# Fitting a nanobody to NADH dehydrogenase assembly factor 3

A glutamate stood out at this binding site, a charged residue among the otherwise hydrophobic side chains contributed by the strands. It belonged to the target, NADH dehydrogenase [ubiquinone] 1 alpha subcomplex assembly factor 3 from Rhodospirillales.

Target sequence: MSLDISPEIPVGRQIIQRYGECRFVISELLYKCPVVVFSNKTNIWDVTLLPNDESILGLIPIILDEGHVDLLLLGCGEVISPLTENIRSEFKKKNIIVENMDTGAACRTFNVLIAEDRRVAAALIPVN

Starting nanobody (VHH): QVQLQESGGGLVQAGGSLRLSCKASGIILNFIFMTWYRQAPGKERELVALIFSSGNKLTVDSVKGRFTISRDNVQNTVYLEMNNLKPEDTAVYYCNAFDDDANVFYWGQGTQVTVSS

Folding the sequences together gives this model.
Amino acid sequence: MSLDISPEIPVGRQIIQRYGECRFVISELLYKCPVVVFSNKTNIWDVTLLPNDESILGLIPIILDEGHVDLLLLGCGEVISPLTENIRSEFKKKNIIVENMDTGAACRTFNVLIAEDRRVAAALIPVN
Amino acid sequence: QVQLQESGGGLVQAGGSLRLSCKASGIILNFIFMTWYRQAPGKERELVALIFSSGNKLTVDSVKGRFTISRDNVQNTVYLEMNNLKPEDTAVYYCNAFDDDANVFYWGQGTQVTVSS
Repeated sequence: MSLDISPEIPVGRQIIQRYGECRFVISELLYKCPVVVFSNKTNIWDVTLLPNDESILGLIPIILDEGHVDLLLLGCGEVISPLTENIRSEFKKKNIIVENMDTGAACRTFNVLIAEDRRVAAALIPVN
Repeated sequence: QVQLQESGGGLVQAGGSLRLSCKASGIILNFIFMTWYRQAPGKERELVALIFSSGNKLTVDSVKGRFTISRDNVQNTVYLEMNNLKPEDTAVYYCNAFDDDANVFYWGQGTQVTVSS
């Protein structure tokens, strides 16, 4: 199922326009793989559709390289996957709060927060 | 249909404190996050603080250290504790809830906060 979620967003910000059918449309570009979405760009996230703890922790250097992020939205697929205490602690050491949720919720939450100029990133696993 | 009711606003002198409450007619654990916004005369509505159902919270830099958002899941109420209030904090404060399953935002009617110098 593909959902169109194109709210009004300030000029120059990434907008997650569609998700579903194992793909995303983000600021007019098509992605058929996991992604990390920042306010100004979208990167490929080189992980499987079922990322392990090591792959999630691998987001830390990617996020730090892009600058100031307070909140990471982790869209874990169709259902919420729990995060371990260790993962949350490693992000907290870098002053990054992690909120895990299903991918659709993460997409919609990202667009809301980016419209409010929050320092947010979204790491997203594609869903059907 | 969820309704939100703000209370606790009023007139306070600079340096004073207020506690705003947002009582929900439904279960607040059902929302991914709840938010306090404010709108000063002639200005756009701006986000002030946000709290996730997990308890994680964010505040904007302009009120960081002065305002604290919190929640009571038993009473289905979200609070905004405002300390060291300044005249620039004068605004109507609105409570907002995001229901992701329904893809709907619920808004309260607002409570006036006026900070005199």

All structures and binding outcomes here were predicted, not measured. Numbering is sequential along each chain and follows no antibody scheme.

The nanobody's CDR2 loop initially covered that glutamate, target Glu99, along with Leu71 and Ile97. CDR1 and CDR3 met the target's helical residues Ala105, Arg108, Thr109 and Val112, while the framework reached its Glu116 and Arg119. Each trial was compared with the parent, the best design so far, and mutations were carried forward only if the variant improved on it.

## Trial 1: D101K

With D101K adopted, the binder was predicted to hold the target more tightly. Asp101 in CDR3 had no stable contact, whereas the lysine formed a salt bridge with target Asp102. It also came near the positive charge of target Arg108, but the attraction apparently outweighed that repulsion. This variant became the parent.

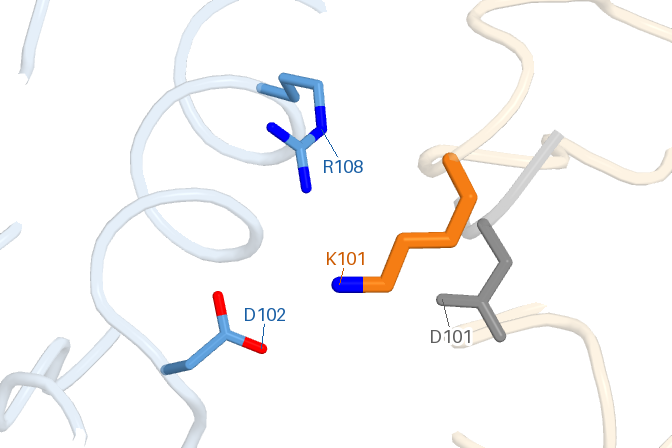
D101K beside target Asp102 and Arg108, with the old side chain gray, the new one orange and target residues blue. Only one of the repeated predictions is pictured each time, with dashes for its possible hydrogen bonds; only those that persist from model to model count as bonds in the text.

## Trial 2: F52R and N56Q

The predicted effect of F52R with N56Q was much weaker binding. In CDR2, Phe52 had rested against target Leu71 and Glu99, while Asn56 hydrogen-bonded to Glu99 and the backbone of target Val98. The variant could not be placed reliably. Arginine might seem a natural partner for glutamate, but it may suit the hydrophobic surroundings poorly; the longer glutamine could also have contributed.

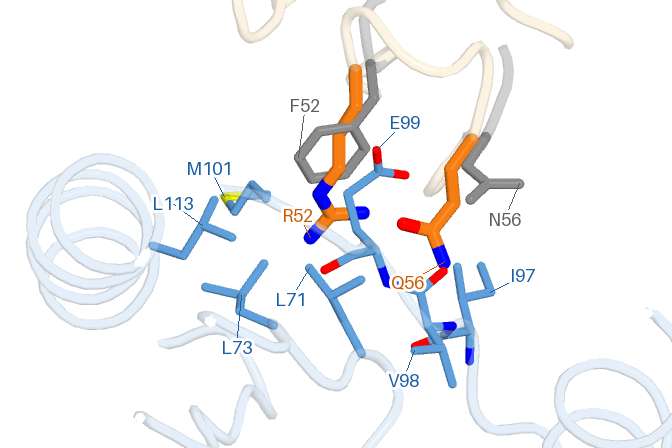
F52R and N56Q laid onto the parent's pose, near target Leu71, Val98 and Glu99.

## Trial 3: F52H

F52H was expected to make the nanobody a far looser binder than its parent. No dependable binding arrangement emerged once the phenyl ring against target Leu71 and Glu99 was replaced. Histidine is aromatic but smaller and more polar, so aromaticity alone seemed insufficient here.

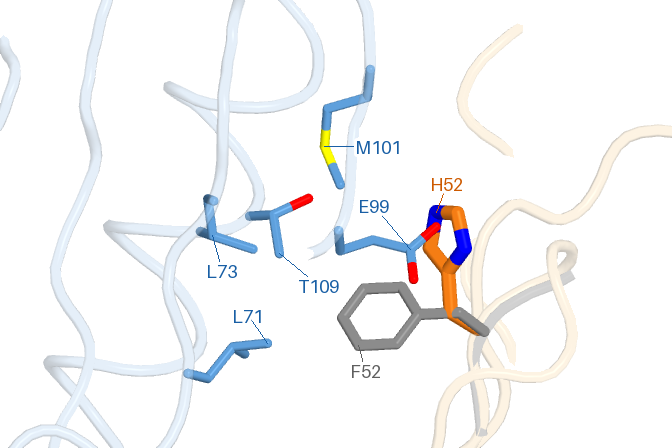
F52H laid onto the parent's pose, among target Leu71, Leu73, Glu99 and Met101.

## Trial 4: S54L and F105Y

When S54L and F105Y were modeled together, they appeared to impair binding. Leucine at CDR2 position 54 lost the serine's hydrogen bond to target Glu99 and found no lasting contact. In CDR3, Tyr105 lay against target Val112 just as phenylalanine had. The missing hydrogen bond was the more evident explanation, although neither mutation was tested alone.

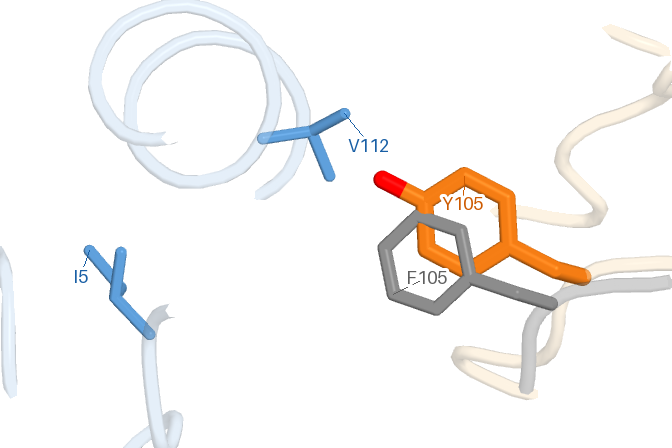
F105Y with target Ile5 and Val112.

## Trial 5: L50N and N56G

With L50N and N56G in place, predicted binding was about as before. Within CDR2, Gly56 gave up the asparagine's hydrogen bonds to target Val98 and Glu99 and its packing against Ile97. Position 50, which had only grazed target Leu113, gained a hydrogen bond to target Arg118. Gain and loss may have canceled, or both may have mattered little.

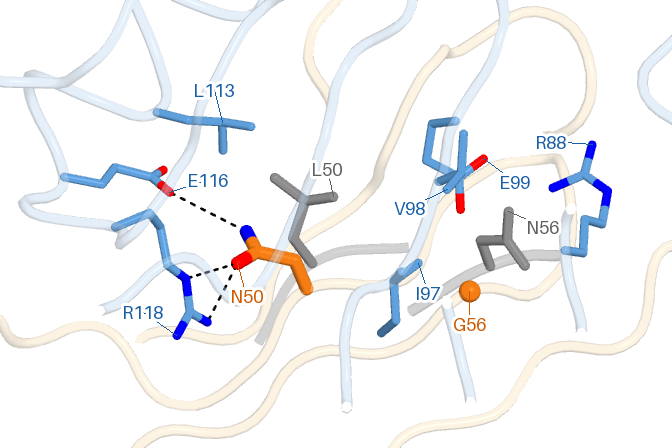
N56G and L50N with target Val98, Glu99, Leu113 and Arg118.

## Trial 6: F52I

The computed effect of F52I was a large weakening of binding. The parent's packing against target Leu71 and Glu99 gave way to an uncertain placement. Isoleucine is hydrophobic but branched and smaller, which suggested that this CDR2 position needed the broad, flat shape of phenylalanine as well as its nonpolar character.

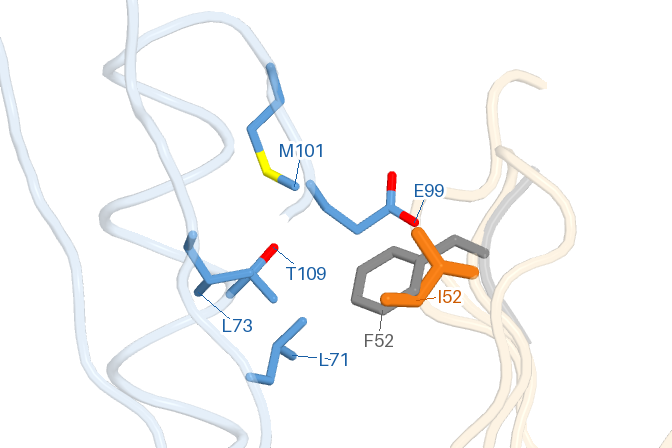
F52I with target Leu71, Leu73, Glu99 and Met101.

## Trial 7: F52K and N56W

F52K with N56W was predicted to give a much looser binder than the parent. No trustworthy pose remained to interpret. Lysine removed the ring beside target Leu71, while bulky tryptophan replaced the small amide that had bonded to target Val98 and Glu99. Earlier trials suggested that losing Phe52 could have been enough.

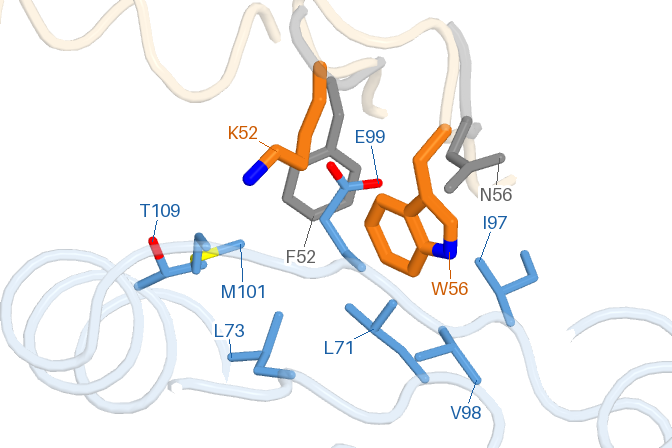
F52K and N56W laid onto the parent's pose, near target Leu71, Ile97 and Glu99.

## Trial 8: F33Y and F98N

As modeled, F33Y with F98N appeared to impair binding severely. Tyr33 in CDR1 kept the contact with target Thr109, but Asn98 in CDR3 lost the phenylalanine's packing against target Arg108 and Val112. A small polar amide probably could not cover that helical surface. Binder Ile32 also left target Ala105, and binder Tyr37 lost its hydrogen bond to target Glu116; either mutation could have contributed.

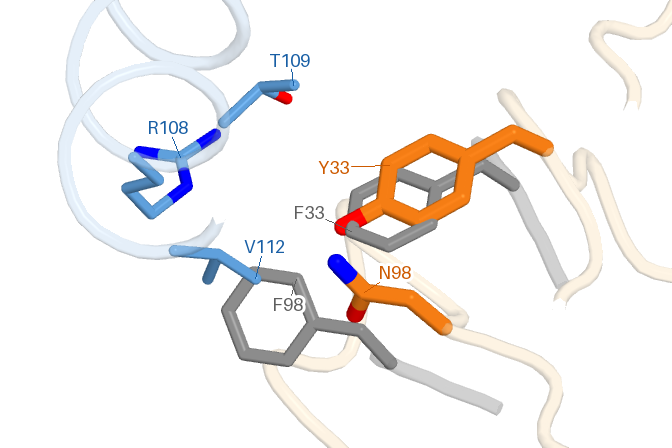
F33Y and F98N with target Arg108, Thr109 and Val112.

## Trial 9: F33H and N56K

Once F33H and N56K were introduced, the binder was expected to hold the target far more loosely. Phe33 had leaned on target Thr109, and Asn56 had bonded to target Val98 and Glu99. Lysine offered a charge complementary to that glutamate, yet no credible complex emerged, leaving the cause unresolved.

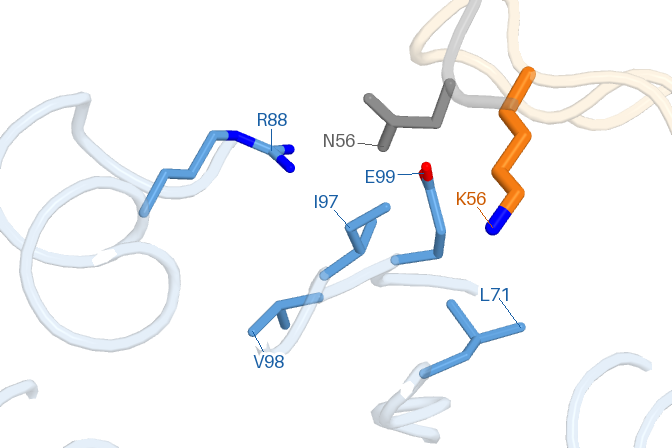
N56K with target Arg88, Ile97, Val98 and Glu99.

## Trial 10: L58V and F98L

The expected effect of L58V with F98L was weaker binding. The shorter Val58 in CDR2 touched target Arg118 instead of Leu71, and Leu98 no longer held target Arg108 or Val112. Binder Phe52 gained contact with target Thr109, but hydrogen bonds to target Glu116 and Arg108 disappeared. Trimming both hydrophobic side chains plausibly left the interface less well filled.

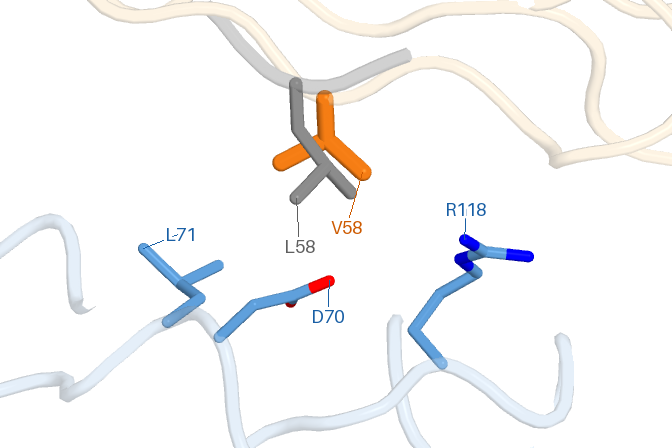
L58V with target Asp70, Leu71 and Arg118.

## Trial 11: F33L and F105Q

F33L with F105Q was predicted to make a tighter binder than the parent. Leu33 packed against target Leu113 instead of Thr109, while Gln105 preserved the contact with target Val112.

The pose shifted, bringing binder Leu50, Leu58 and Phe98 against target Leu113, Asp70 and Thr109, respectively. Binder Ile32 left target Met101 and Ala105, and binder Tyr37 lost its hydrogen bond to target Glu116. Replacing the bulky rings may have let the surfaces settle together better, though neither mutation could be credited alone. Both were carried forward.

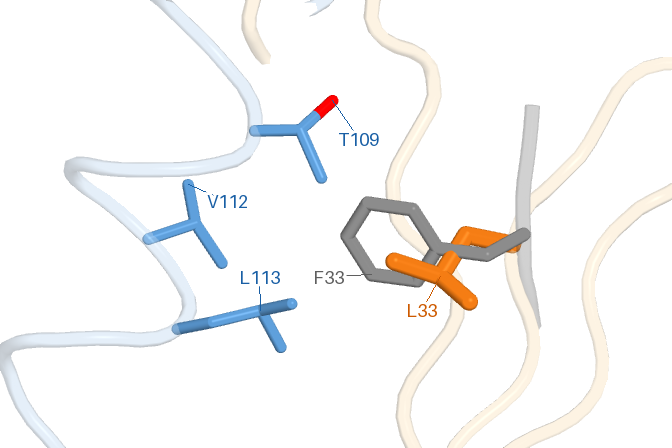
F33L with target Thr109, Val112 and Leu113.

## Trial 12: I28L

I28L was modeled next and appeared to leave binding essentially unaffected. Neither isomer made a persistent target contact from this CDR1 position, so moving the side chain's branch point presumably changed little at the interface.

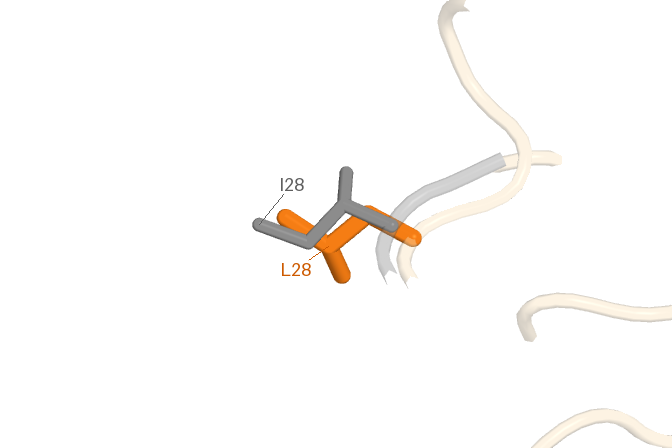
I28L, with no target residue near enough to be drawn.

## Trial 13: S53N and K57T

With S53N and K57T adopted, the binder was computed to grip the target more tightly. In CDR2, position 53 still had no stable contact, and position 57 still only brushed target Ile97. Elsewhere, binder Ile32 regained target Met101, while binder Leu50 eased away from target Leu113. The mutated residues' own contacts did not explain the gain, which might have reflected loop shape. This variant became the parent.

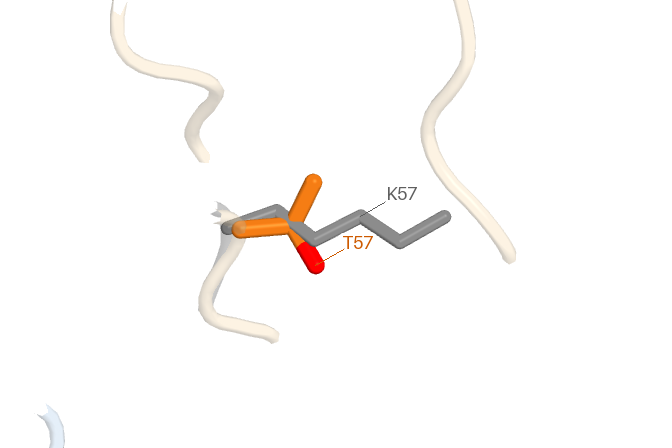
K57T, with no target residue close enough to show.

## Trial 14: D100E and K101Q

The predicted effect of D100E with K101Q was neither stronger nor weaker binding. Glu100 in CDR3 retained the salt bridge and backbone hydrogen bond with target Arg108 and added packing against target Ala105. Lys101 by now only skimmed Arg108, so its replacement by a glutamine without stable contacts probably cost little. Either acid seemed serviceable at position 100.

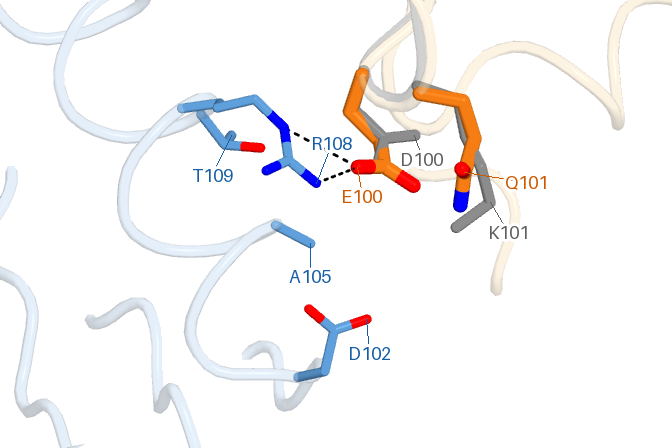
D100E and K101Q with target Asp102, Ala105 and Arg108.

## Trial 15: F52I and F98L

F52I with F98L was expected to produce a far looser binder than the parent. Phe52 had spanned target Leu71, Leu73, Glu99 and Met101; isoleucine reached only Leu71 and Glu99. Phe98 had covered target Arg108, Thr109 and Val112; leucine kept only Val112. Binder Asn56 also lost its bond to the target's Val98 backbone. The smaller aliphatic side chains apparently could not match the rings' reach.

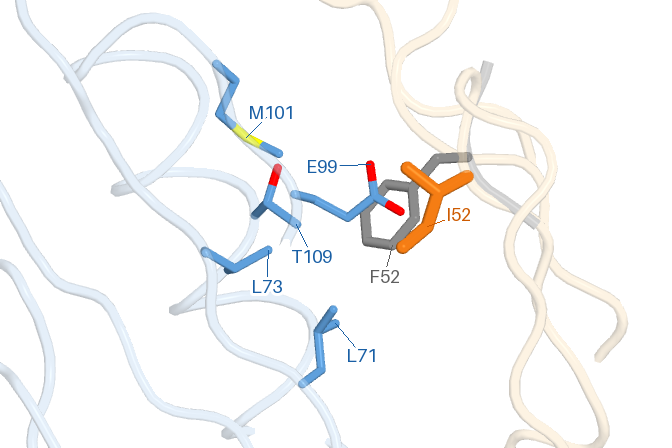
F52I with target Leu71, Leu73, Glu99 and Met101.

## Trial 16: K101R and N103D

Modeled together, K101R and N103D appeared to leave binding about unchanged. In CDR3, Arg101 lost the lysine's faint contact with target Arg108, and Asp103 lay against that arginine as asparagine had. Binder Leu50 regained its packing against target Leu113. The added negative charge formed no salt bridge, which may explain why it brought no benefit.

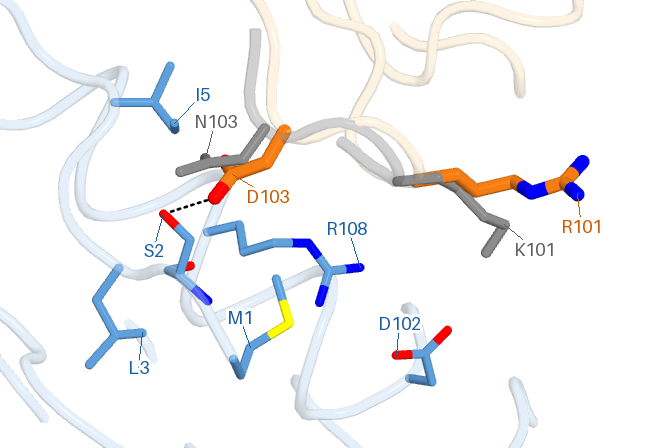
N103D and K101R with target Ile5, Asp102 and Arg108.

## Trial 17: L33P and L50M

Once L33P and L50M were introduced, the binder was predicted to hold the target much more loosely. Pro33 met target Met101 instead of Leu113, and Met50 packed against target Thr109 and Leu113, where leucine had made only light contact. The pose shifted, and target Glu116 lost its packing with binder Tyr37 and its salt bridge with binder Arg45. Binder Glu44 also approached the like-charged target Glu8. Proline's constrained backbone or methionine's length may have forced this rearrangement.

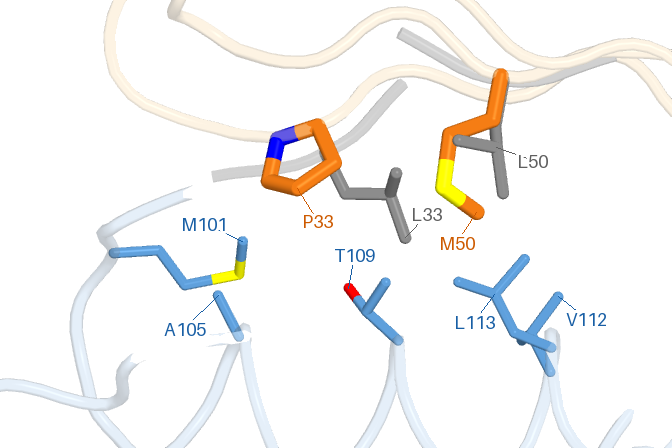
L33P and L50M near target Met101, Thr109 and Leu113, with the parent laid onto the new pose.

## Trial 18: L33I and F52H

The computed effect of L33I with F52H was far weaker binding. Leu33 had contacted target Leu113, and Phe52 the patch around target Leu71, but the variant could not be positioned with confidence. F52H had been similarly damaging alone, so little could be inferred about Ile33.

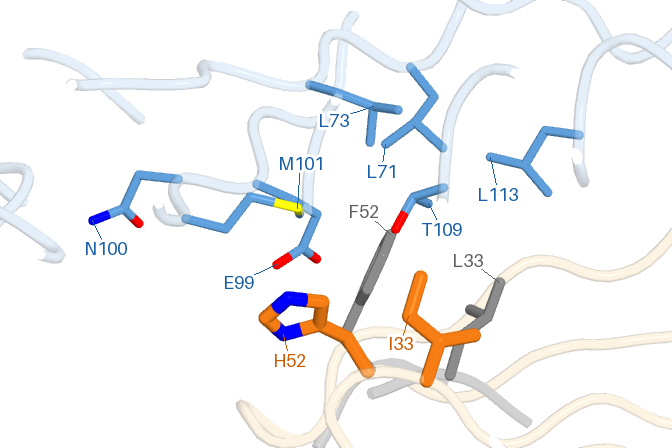
F52H and L33I with target Leu71, Glu99, Met101 and Leu113.

## The resulting design

The best design came from trial 13 and carried F33L, S53N, K57T, D101K and F105Q. It was predicted to bind far better than the starting nanobody, with a confidently modeled interface.

Final sequence: QVQLQESGGGLVQAGGSLRLSCKASGIILNFILMTWYRQAPGKERELVALIFNSGNTLTVDSVKGRFTISRDNVQNTVYLEMNNLKPEDTAVYYCNAFDDKANVQYWGQGTQVTVSS

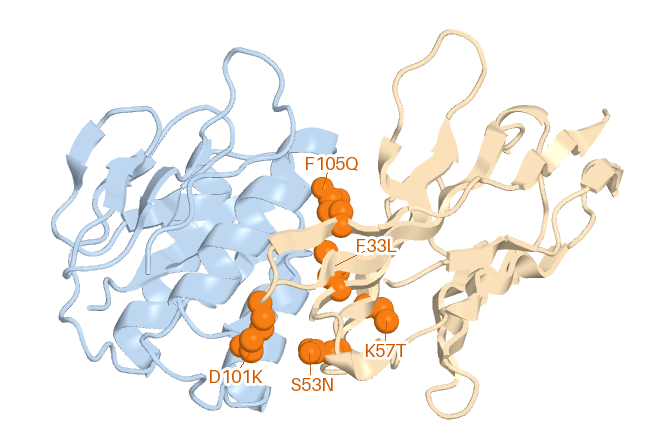
The final complex, with the target pale blue, the binder pale orange and side chains that differ from the start as orange spheres.

## What this target wants from a binder

The predictions most clearly favored phenylalanine at binder position 52, spread across target Leu71, Leu73, Glu99 and Met101. Every variant lacking it fared far worse, including the single mutations to histidine and isoleucine. Around it, the favored design had small hydrogen-bonding residues at 54 and 56 facing target Glu99, and leucine at 58 against target Leu71. Asn56 was dispensable when glycine replaced it alongside L50N.

On the helical surface, the predictions favored binder Phe98 over target Arg108, Thr109 and Val112, an acid at binder position 100 paired with Arg108, and the combination of binder Leu33 and Gln105 against target Leu113 and Val112. These preferences rested on paired mutations and were less certain. Framework Tyr37 and Arg45 completed the interface at target Glu116. Binder Lys101 improved on aspartate but later seemed replaceable, and Asn53 with Thr57 helped without new contacts of their own.

The changes to avoid, by these predictions, were replacing the ring at 52 or 98 and, more tentatively, putting a hydrophobic residue at 54 or proline at 33.